# Fitting a minibinder to a putative cyanobacterial endonuclease

This site poses a mixed chemical problem: helical leucines and isoleucines lie beside exposed backbone, polar loops and charged side chains. A binder must cover the greasy surface while replacing the hydrogen bonds that polar groups otherwise make with water.

The target is a putative restriction endonuclease domain-containing protein from Cyanobacteriota: MAIAKQIQLSEEFILPPDEIESDEPEFESSLHLQQIILLLQCLEWLWQDRNDFFAAGNLSVYYIYNSPEQPTKLRDFCGPDFFVVLNTVRKNRKSWMVWREGGKYPNLIVEILCDSTAKVDRTEKKQLYQDVFRLPDYYFDPVTLEFAGFTLVSGQYQLLQPNEQGLLWSEQLKLYLGVYESQLRYFTSEGELVPTPEEFAKQAQSQLDEAQQLELERQEKIRTTRSKTTQSTIKSVRRRTKSLNVK

The starting binder has 73 residues: MSRREEAMELLSSQLLRMFRRQLRGFGRRAGELWREGVRLFDEGRYDELRDFILRVNPEAIAREAFRRFRRRR

Folding the sequences together gives this model.
């Protein structure tokens, strides 16, 4: 009896078929997750044959630092939106614990801004990344499309200057980062967009379709040429019945 | 298992972890969505898992519950 009631309740819980209507623009959480997945997916696809890196989204980094108010080192953590560690084993982790990872910190961090006050909230993270992590970091707002990157020069962040196409170089990744179709994307050192797996598949299908269309047009030209050659050959044979000439 | 399949499994494991974090706070409905995501992962249906995660919008689910609450007024 209890099992039958639970089965019946399970079968009755169906998602509503109607489209959800909303009066509130809730971009931040959805755009935030989408952007993190995009950065992760594109890099994992590009580097699918490598085993010497770890890229992560929404994963805690546990680290050690000196507090000016305490004489001993403290263990603390932060949650970067996206980070990459190079020269490490490619495997899943529940967190990045610096003391369990040979003292290695991430090689770069990308932060995806969630609200209009993000610049104020970023001050503490920027100081942490500059002074303790000592890595280049990048900031992207998926609503305003503001994008900026910082690298260390003598222990102080300096703003990265974009190239003529608005792209910021990452020495760590050997890739450009830039805004494309309202999203933060990677570009090769040659300036070509690093595709998603879906974009790669669509490009491959389009190239196949184009090649098939060109072959159909070539075959049609061959049929038309054979028809004209057959007519010309027939006419040539009729005219040459008065003289000897063979093909 | 090929290197590509291993890479897809590693990526999908991270996507599933991020999905779980996104679903926290949605009670029983979140549990149902989580179990579907786990099922797709366990069955090796990684492209479907990614598409499922991207289609599921906890804010949209919450807004639908709020709209239904408003209609009762």
């Amino acid at each position: 009896m209890a099992i039958a009631k639970q089965i019946q309740l399970s079968e009755e819980f169906i998602l509503p078929p109607d489209e959800i209507e909303s009066d509130e623009p809730e971009f931040e959480s959805s755009l935030h997750l989408q952007q993190i997945i995009l950065l992760l997916q594109c890099l994992e696809w590009l580097w699918q044959d490598r085993n010497d890196f770890f890229a992560a989204g929404n994963l805690s980094v546990y680290y050690i630092y000196n507090s000016p108010e305490q004489p001993t080192k403290l263990r603390d953590f932060c949650g970067p939106d996206f980070f990459v560690v190079l020269n490490t084993v490619r495997k899943n982790r529940k967190s990045w614990m610096v003391w369990r990872e040979g003292g290695k910190y991430p090689n770069l961090i990308v932060e995806i801004l969630c609200d209009s006050t993000a610049k104020v909230d970023r001050t503490e993270k920027k100081q942490l990344y500059q002074d303790v992590f000592r890595l280049p970091d990048y900031y992207f707002d998926p609503v305003t499309l503001e994008f900026a990157g910082f690298t260390l020069v003598s222990g102080q962040y300096q703003l990265l200057q974009p190239n003529e196409q608005g792209l910021l170089w990452s020495e760590q990744l050997k890739l450009y980062l830039g805004v494309y179709e309202s999203q933060l994307r990677y570009f090769t050192s040659e300036g070509e967009l690093v595709p998603t797996p879906e974009e790669f598949a669509k490009q491959a299908q389009s190239q196949l379709d184009e090649a098939q269309q060109l072959e159909l047009e070539r075959q049609e030209k061959i049929r038309t040429t054979r028809s004209k050659t057959t007519q010309s050959t027939i006419k040539s044979v009729r005219r040459r019945t008065k003289s000897l000439n063979v093909k | 298992m090929s290197r590509r399949e291993e890479a897809m499994e590693l990526l999908s494991s991270q996507l599933l972890r991020m999905f779980r974090r996104q679903l926290r706070g949605f009670g029983r409905r979140a549990g149902e969505l989580w179990r579907e995501g786990v099922r797709l992962f366990d069955e090796g249906r990684y492209d479907e898992l990614r598409d499922f995660i991207l289609r599921v919008n906890p804010e949209a689910i919450a807004r639908e519950a709020f709209r239904r609450f408003r209609r009762r007024r």

All structures and outcomes here come from computation, with no affinities measured.

Binder helix 1 supplies most of the initial interface. Its L11, L15 and M18 meet the target's nonpolar helical surface, while Q14 and R17 hydrogen-bond to target backbone. Binder helix 3 contributes R50 and L54. Each candidate carries swaps in the binder and is compared with the parent sequence, the best design so far.

## R3→P

R3→P is predicted to diminish binding sharply. Binder R3, near the start of helix 1, hydrogen-bonds to the backbone of target D49. Proline cannot donate that bond, and the candidate has no reliable placement on the target. The bond may matter in this particular arrangement.

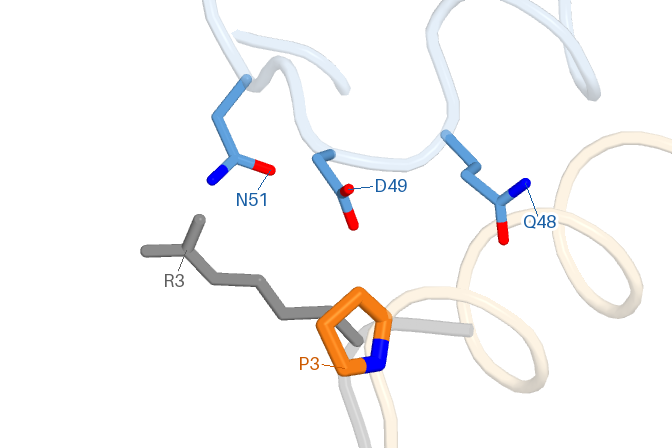
R3→P near target Q48, D49 and N51, with the old side chain gray, the new one orange and target residues blue. Throughout, dashed lines are the polar contacts of just the one model drawn; the text counts only contacts that most of the models share.

## R17→K + E64→Q

With R17→K + E64→Q, computed binding goes down steeply. Binder R17 lies against target L59 and bonds to the backbone of G57 and N58. Lysine keeps the charge but lacks arginine's broad fan of donors, a possible reason the model finds no convincing complex. Binder E64 has no lasting contact, though its swap may contribute.

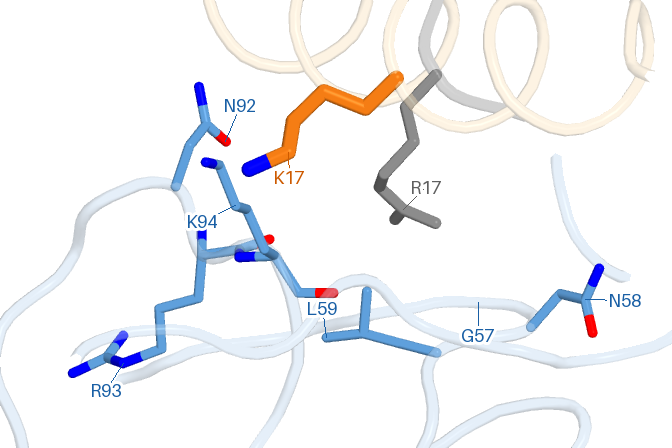
R17→K beside target G57, N58, L59 and N92.

## S13→K + R50→Y

S13→K + R50→Y is predicted to be very harmful. In the parent sequence, S13 hydrogen-bonds to target N92 and R50 forms a salt bridge with target E198. Lysine is much longer than serine, and tyrosine lacks the charge for that bridge. Either swap could explain why the docking becomes uncertain.

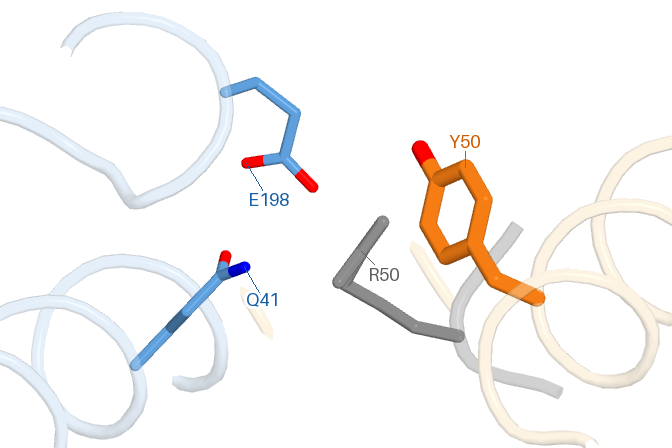
R50→Y near target Q41 and E198, overlaid on the parent's pose.

## L11→A + I53→M + L54→Q

Computed binding falls far with L11→A + I53→M + L54→Q. Binder L11 rests against target L40 and Q41, L54 against Q34 and I37, and I53 grazes I37. Shrinking one leucine and making the other polar plausibly strips away nonpolar cover, but the candidate yields no dependable structure for apportioning the loss.

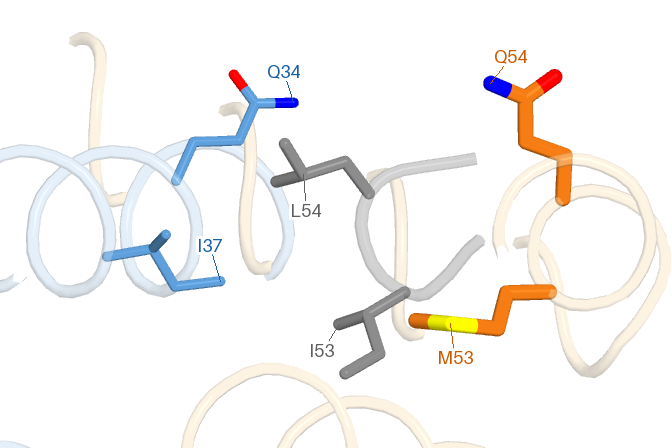
L54→Q and I53→M near target Q34 and I37, overlaid on the parent's pose.

## S13→V + R21→K

S13→V + R21→K is predicted to boost binding. Valine trades the hydrogen bond to target N92 for packing against it. Binder R21 only brushes target N58, whereas the lysine bonds to both its backbone and side chain, suggesting a better reach to those acceptors. The binder also moves, and its L10 loses contact with target K91 and N92. Neither swap can take sole credit, and both enter the parent sequence.

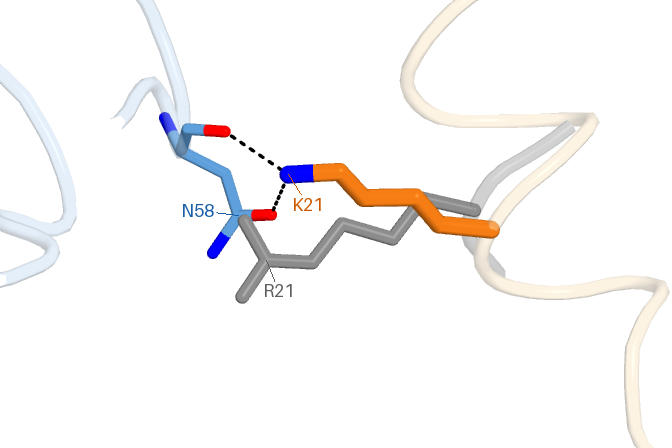
R21→K beside target N58, with the old binder overlaid on the new pose.

## G27→F + W34→I

G27→F + W34→I is predicted to weaken binding greatly, leaving no credible complex. Binder G27, in a loop, just reaches target I20, while W34 in helix 2 has no persistent partner on the target. These contacts explain little. Losing a flexible glycine or a bulky tryptophan might disturb the binder's own fold.

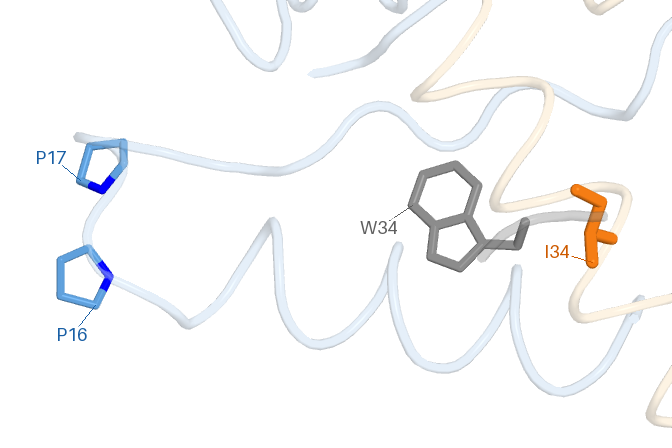
W34→I near target P16 and P17.

## L11→A

On its own, L11→A is predicted to be severely harmful. Alanine's methyl group is too short to replace leucine against target L40 and Q41, and the binder no longer settles reliably. This isolated swap suggests that position 11 needs nonpolar bulk, and it could suffice to explain the earlier triple swap's loss.

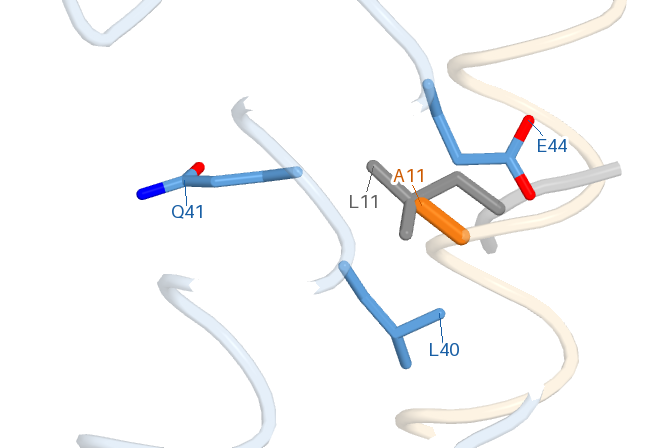
L11→A beside target L40, Q41 and E44, overlaid on the parent's pose.

## R4→S + A7→F + V13→S

For R4→S + A7→F + V13→S, computed binding goes down. Binder S4 gives up arginine's packing against target W45. Binder A7 fits against target Q48, whereas the larger phenylalanine only skims Q48 and R90. Restoring serine at binder position 13 recovers the hydrogen bond to target N92, but binder L10 slips off target R90 as the complex rearranges. The poorer packing probably outweighs the recovered bond.

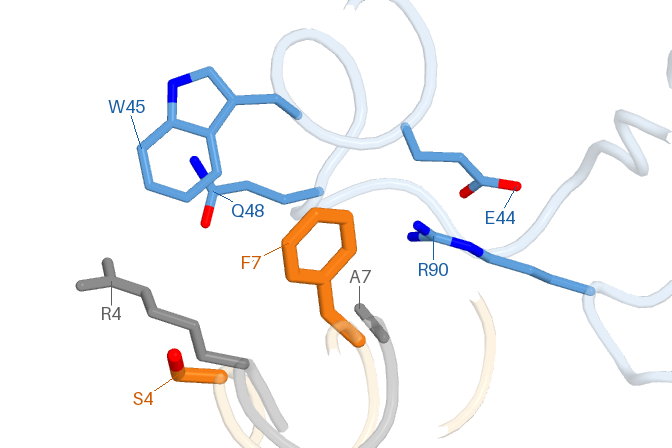
A7→F and R4→S near target E44, W45, Q48 and R90.

## A7→Y + D47→E + R50→V

A7→Y + D47→E + R50→V is predicted to diminish binding drastically, with no trustworthy docking. Tyrosine may crowd target Q48. Binder D47 already sits near the like-charged target E198, and glutamate retains that charge. Valine, meanwhile, removes binder R50's salt bridge to E198 and shortens a side chain that now also leans on target I37.

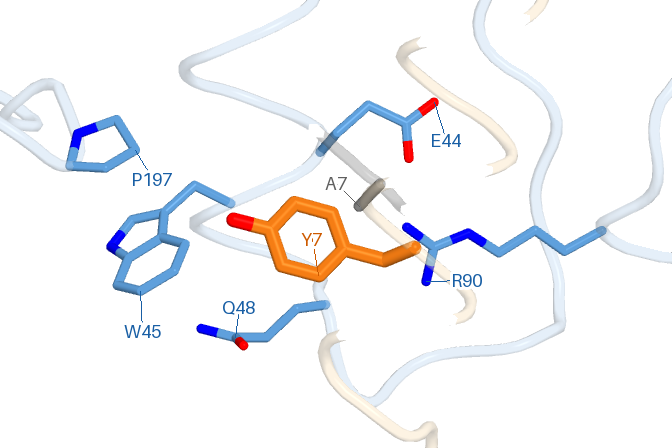
A7→Y near target E44, W45, Q48 and R90.

## D47→N + L54→K

D47→N + L54→K sends computed binding far down, and the binder's position becomes doubtful. Asparagine should relieve repulsion from target E198, but lysine brings charge to where binder L54 covers target Q34 and I37. Like the earlier glutamine, it may suit that greasy spot poorly, although neither is tested alone.

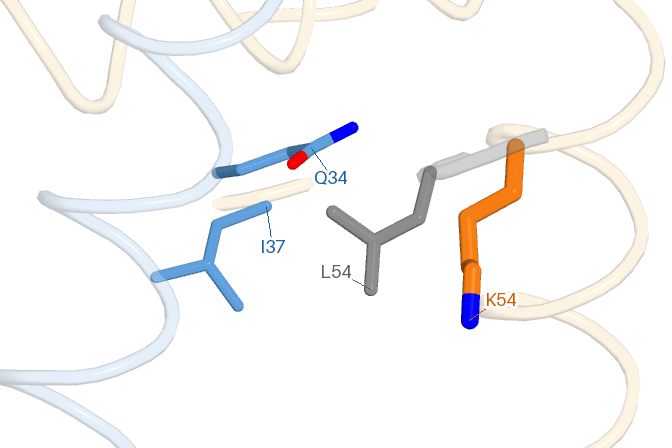
L54→K near target Q34 and I37, overlaid on the parent's pose.

## R20→L

R20→L is predicted to be harmful. Binder R20 lies against target F13 and hydrogen-bonds to the backbone of F13 and I14. Leucine keeps only the packing. As the binder repositions, its R50 loses the salt bridge to target E198, and new contacts, including binder W34 with target L9, apparently fail to compensate. Arginine's donors seem to help hold this end of the target.

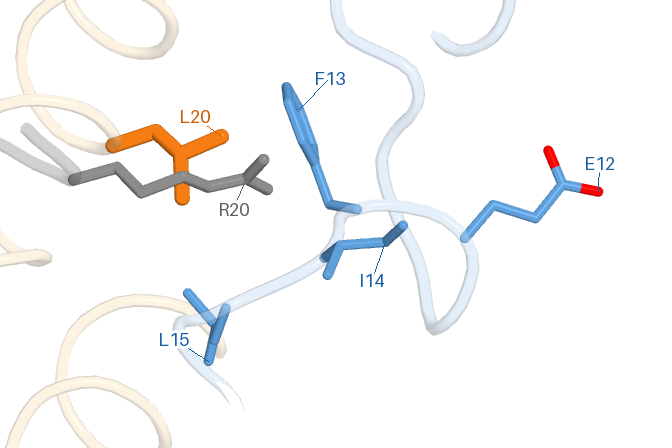
R20→L beside target E12, F13, I14 and L15.

## R4→Y + A7→Q + N57→F

A large drop in computed binding follows R4→Y + A7→Q + N57→F. The swaps replace the arginine against target W45, enlarge the alanine against target Q48 and put a ring where asparagine lightly meets target L33. No clear complex emerges. Crowding at binder position 7 would fit the phenylalanine and tyrosine results too, but companion swaps cloud every case.

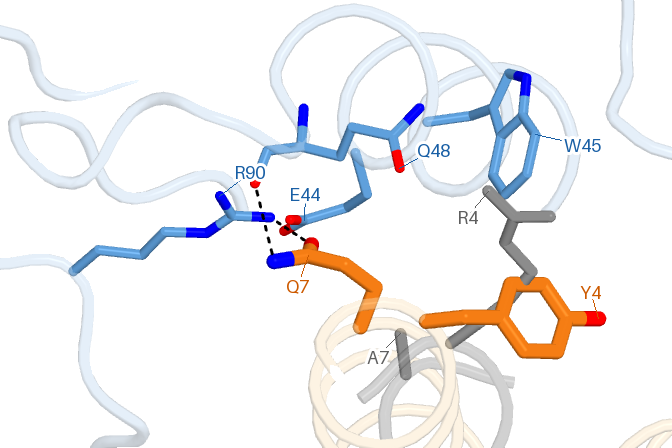
A7→Q and R4→Y near target E44, W45, Q48 and R90.

## M8→V + R17→T

M8→V + R17→T is predicted to be highly harmful, and no definite docking survives. Binder M8 makes no consistent contact, whereas R17 now touches target F13 and L59 while bonding to the backbone of G57 and N58. Threonine is probably too short for this role. Together with the lysine result, this suggests a need for arginine's shape, though both β-branched replacements could also strain helix 1.

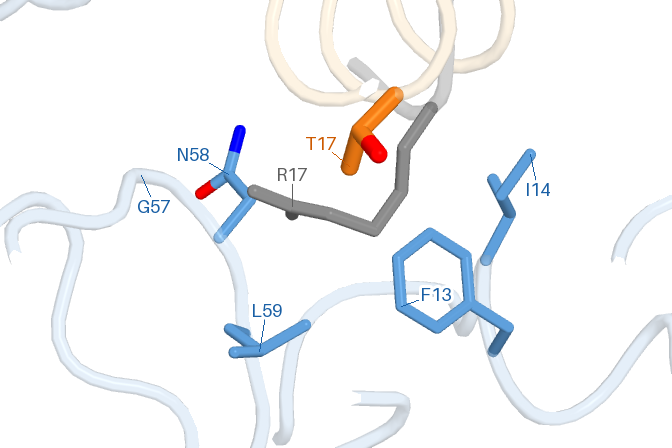
R17→T beside target F13, I14, G57, N58 and L59.

## A65→R

With A65→R, computed binding goes up. Neither side chain at this helix 3 position steadily touches the target, so direct contacts do not explain the gain. The binder adjusts its seating, and the backbone of its L10 gains a hydrogen bond to target N92, suggesting an indirect effect. R65 joins the parent sequence.

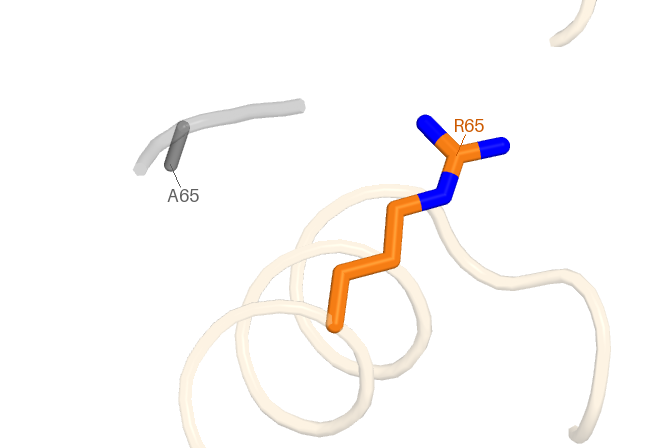
A65→R, with the old binder overlaid on the new pose and no target residue close enough to draw.

## R3→P + L23→V + P58→V

R3→P + L23→V + P58→V is predicted to be helpful, and all three swaps are kept. Binder R3 by now only grazes target Q48, D49 and N51, so proline sacrifices no hydrogen bond, which may explain the contrast with its earlier result. Binder positions 23 and 58 lack stable target contacts before and after. Yet helix 3 finds new partners: I61 nestles against target S30 and L31, and E64 hydrogen-bonds to S30. Removing P58 might let that helix reshape, but the swaps' contributions cannot be separated.

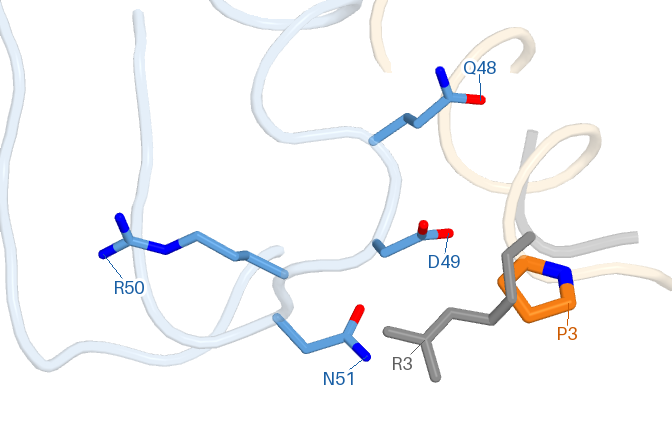
R3→P near target Q48, D49, R50 and N51.

## What this target wants

The best design carries R3→P + S13→V + R21→K + L23→V + P58→V + A65→R. It is predicted to bind far better than the start, through a confidently modelled interface.

Its sequence is: MSPREEAMELLSVQLLRMFRKQVRGFGRRAGELWREGVRLFDEGRYDELRDFILRVNVEAIARERFRRFRRRR

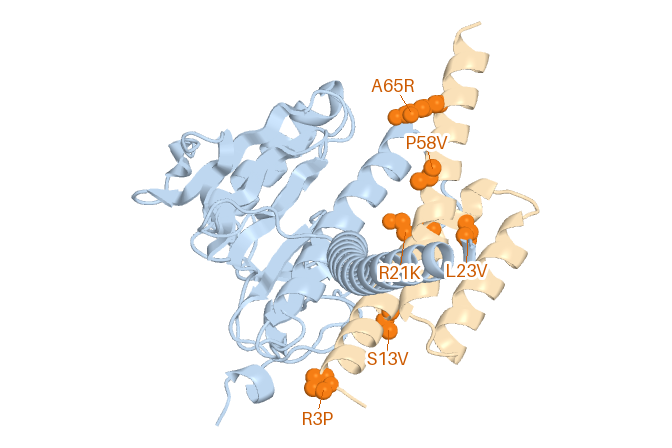
The final complex, with the target pale blue, the binder pale orange and side chains that differ from the start as orange spheres.

The predictions favor a nonpolar stripe on binder helix 1: L11 against target L40, Q41 and E44, L15 against I37, and M18 against L33 and I36. Beside it, they favor donors, with binder Q14 bonding to the backbone of target A55 and G57, R17 to that of G57 and N58, and K21 to N58. Binder L10 and V13 cover the target loop around N92, R4 lies along target W45, and a small A7 fits target Q48. On binder helix 3, polar N57 and E64 flank nonpolar I61 around target S30.

The clearest things to avoid, by prediction, are shrinking binder L11 and removing R20's donors, each tested alone. Combined swaps also caution against replacing R17, enlarging A7, or disturbing R50 and L54, although those last two are not among the final design's main contacts. As R3→P shows, a swap's predicted effect depends on the sequence around it.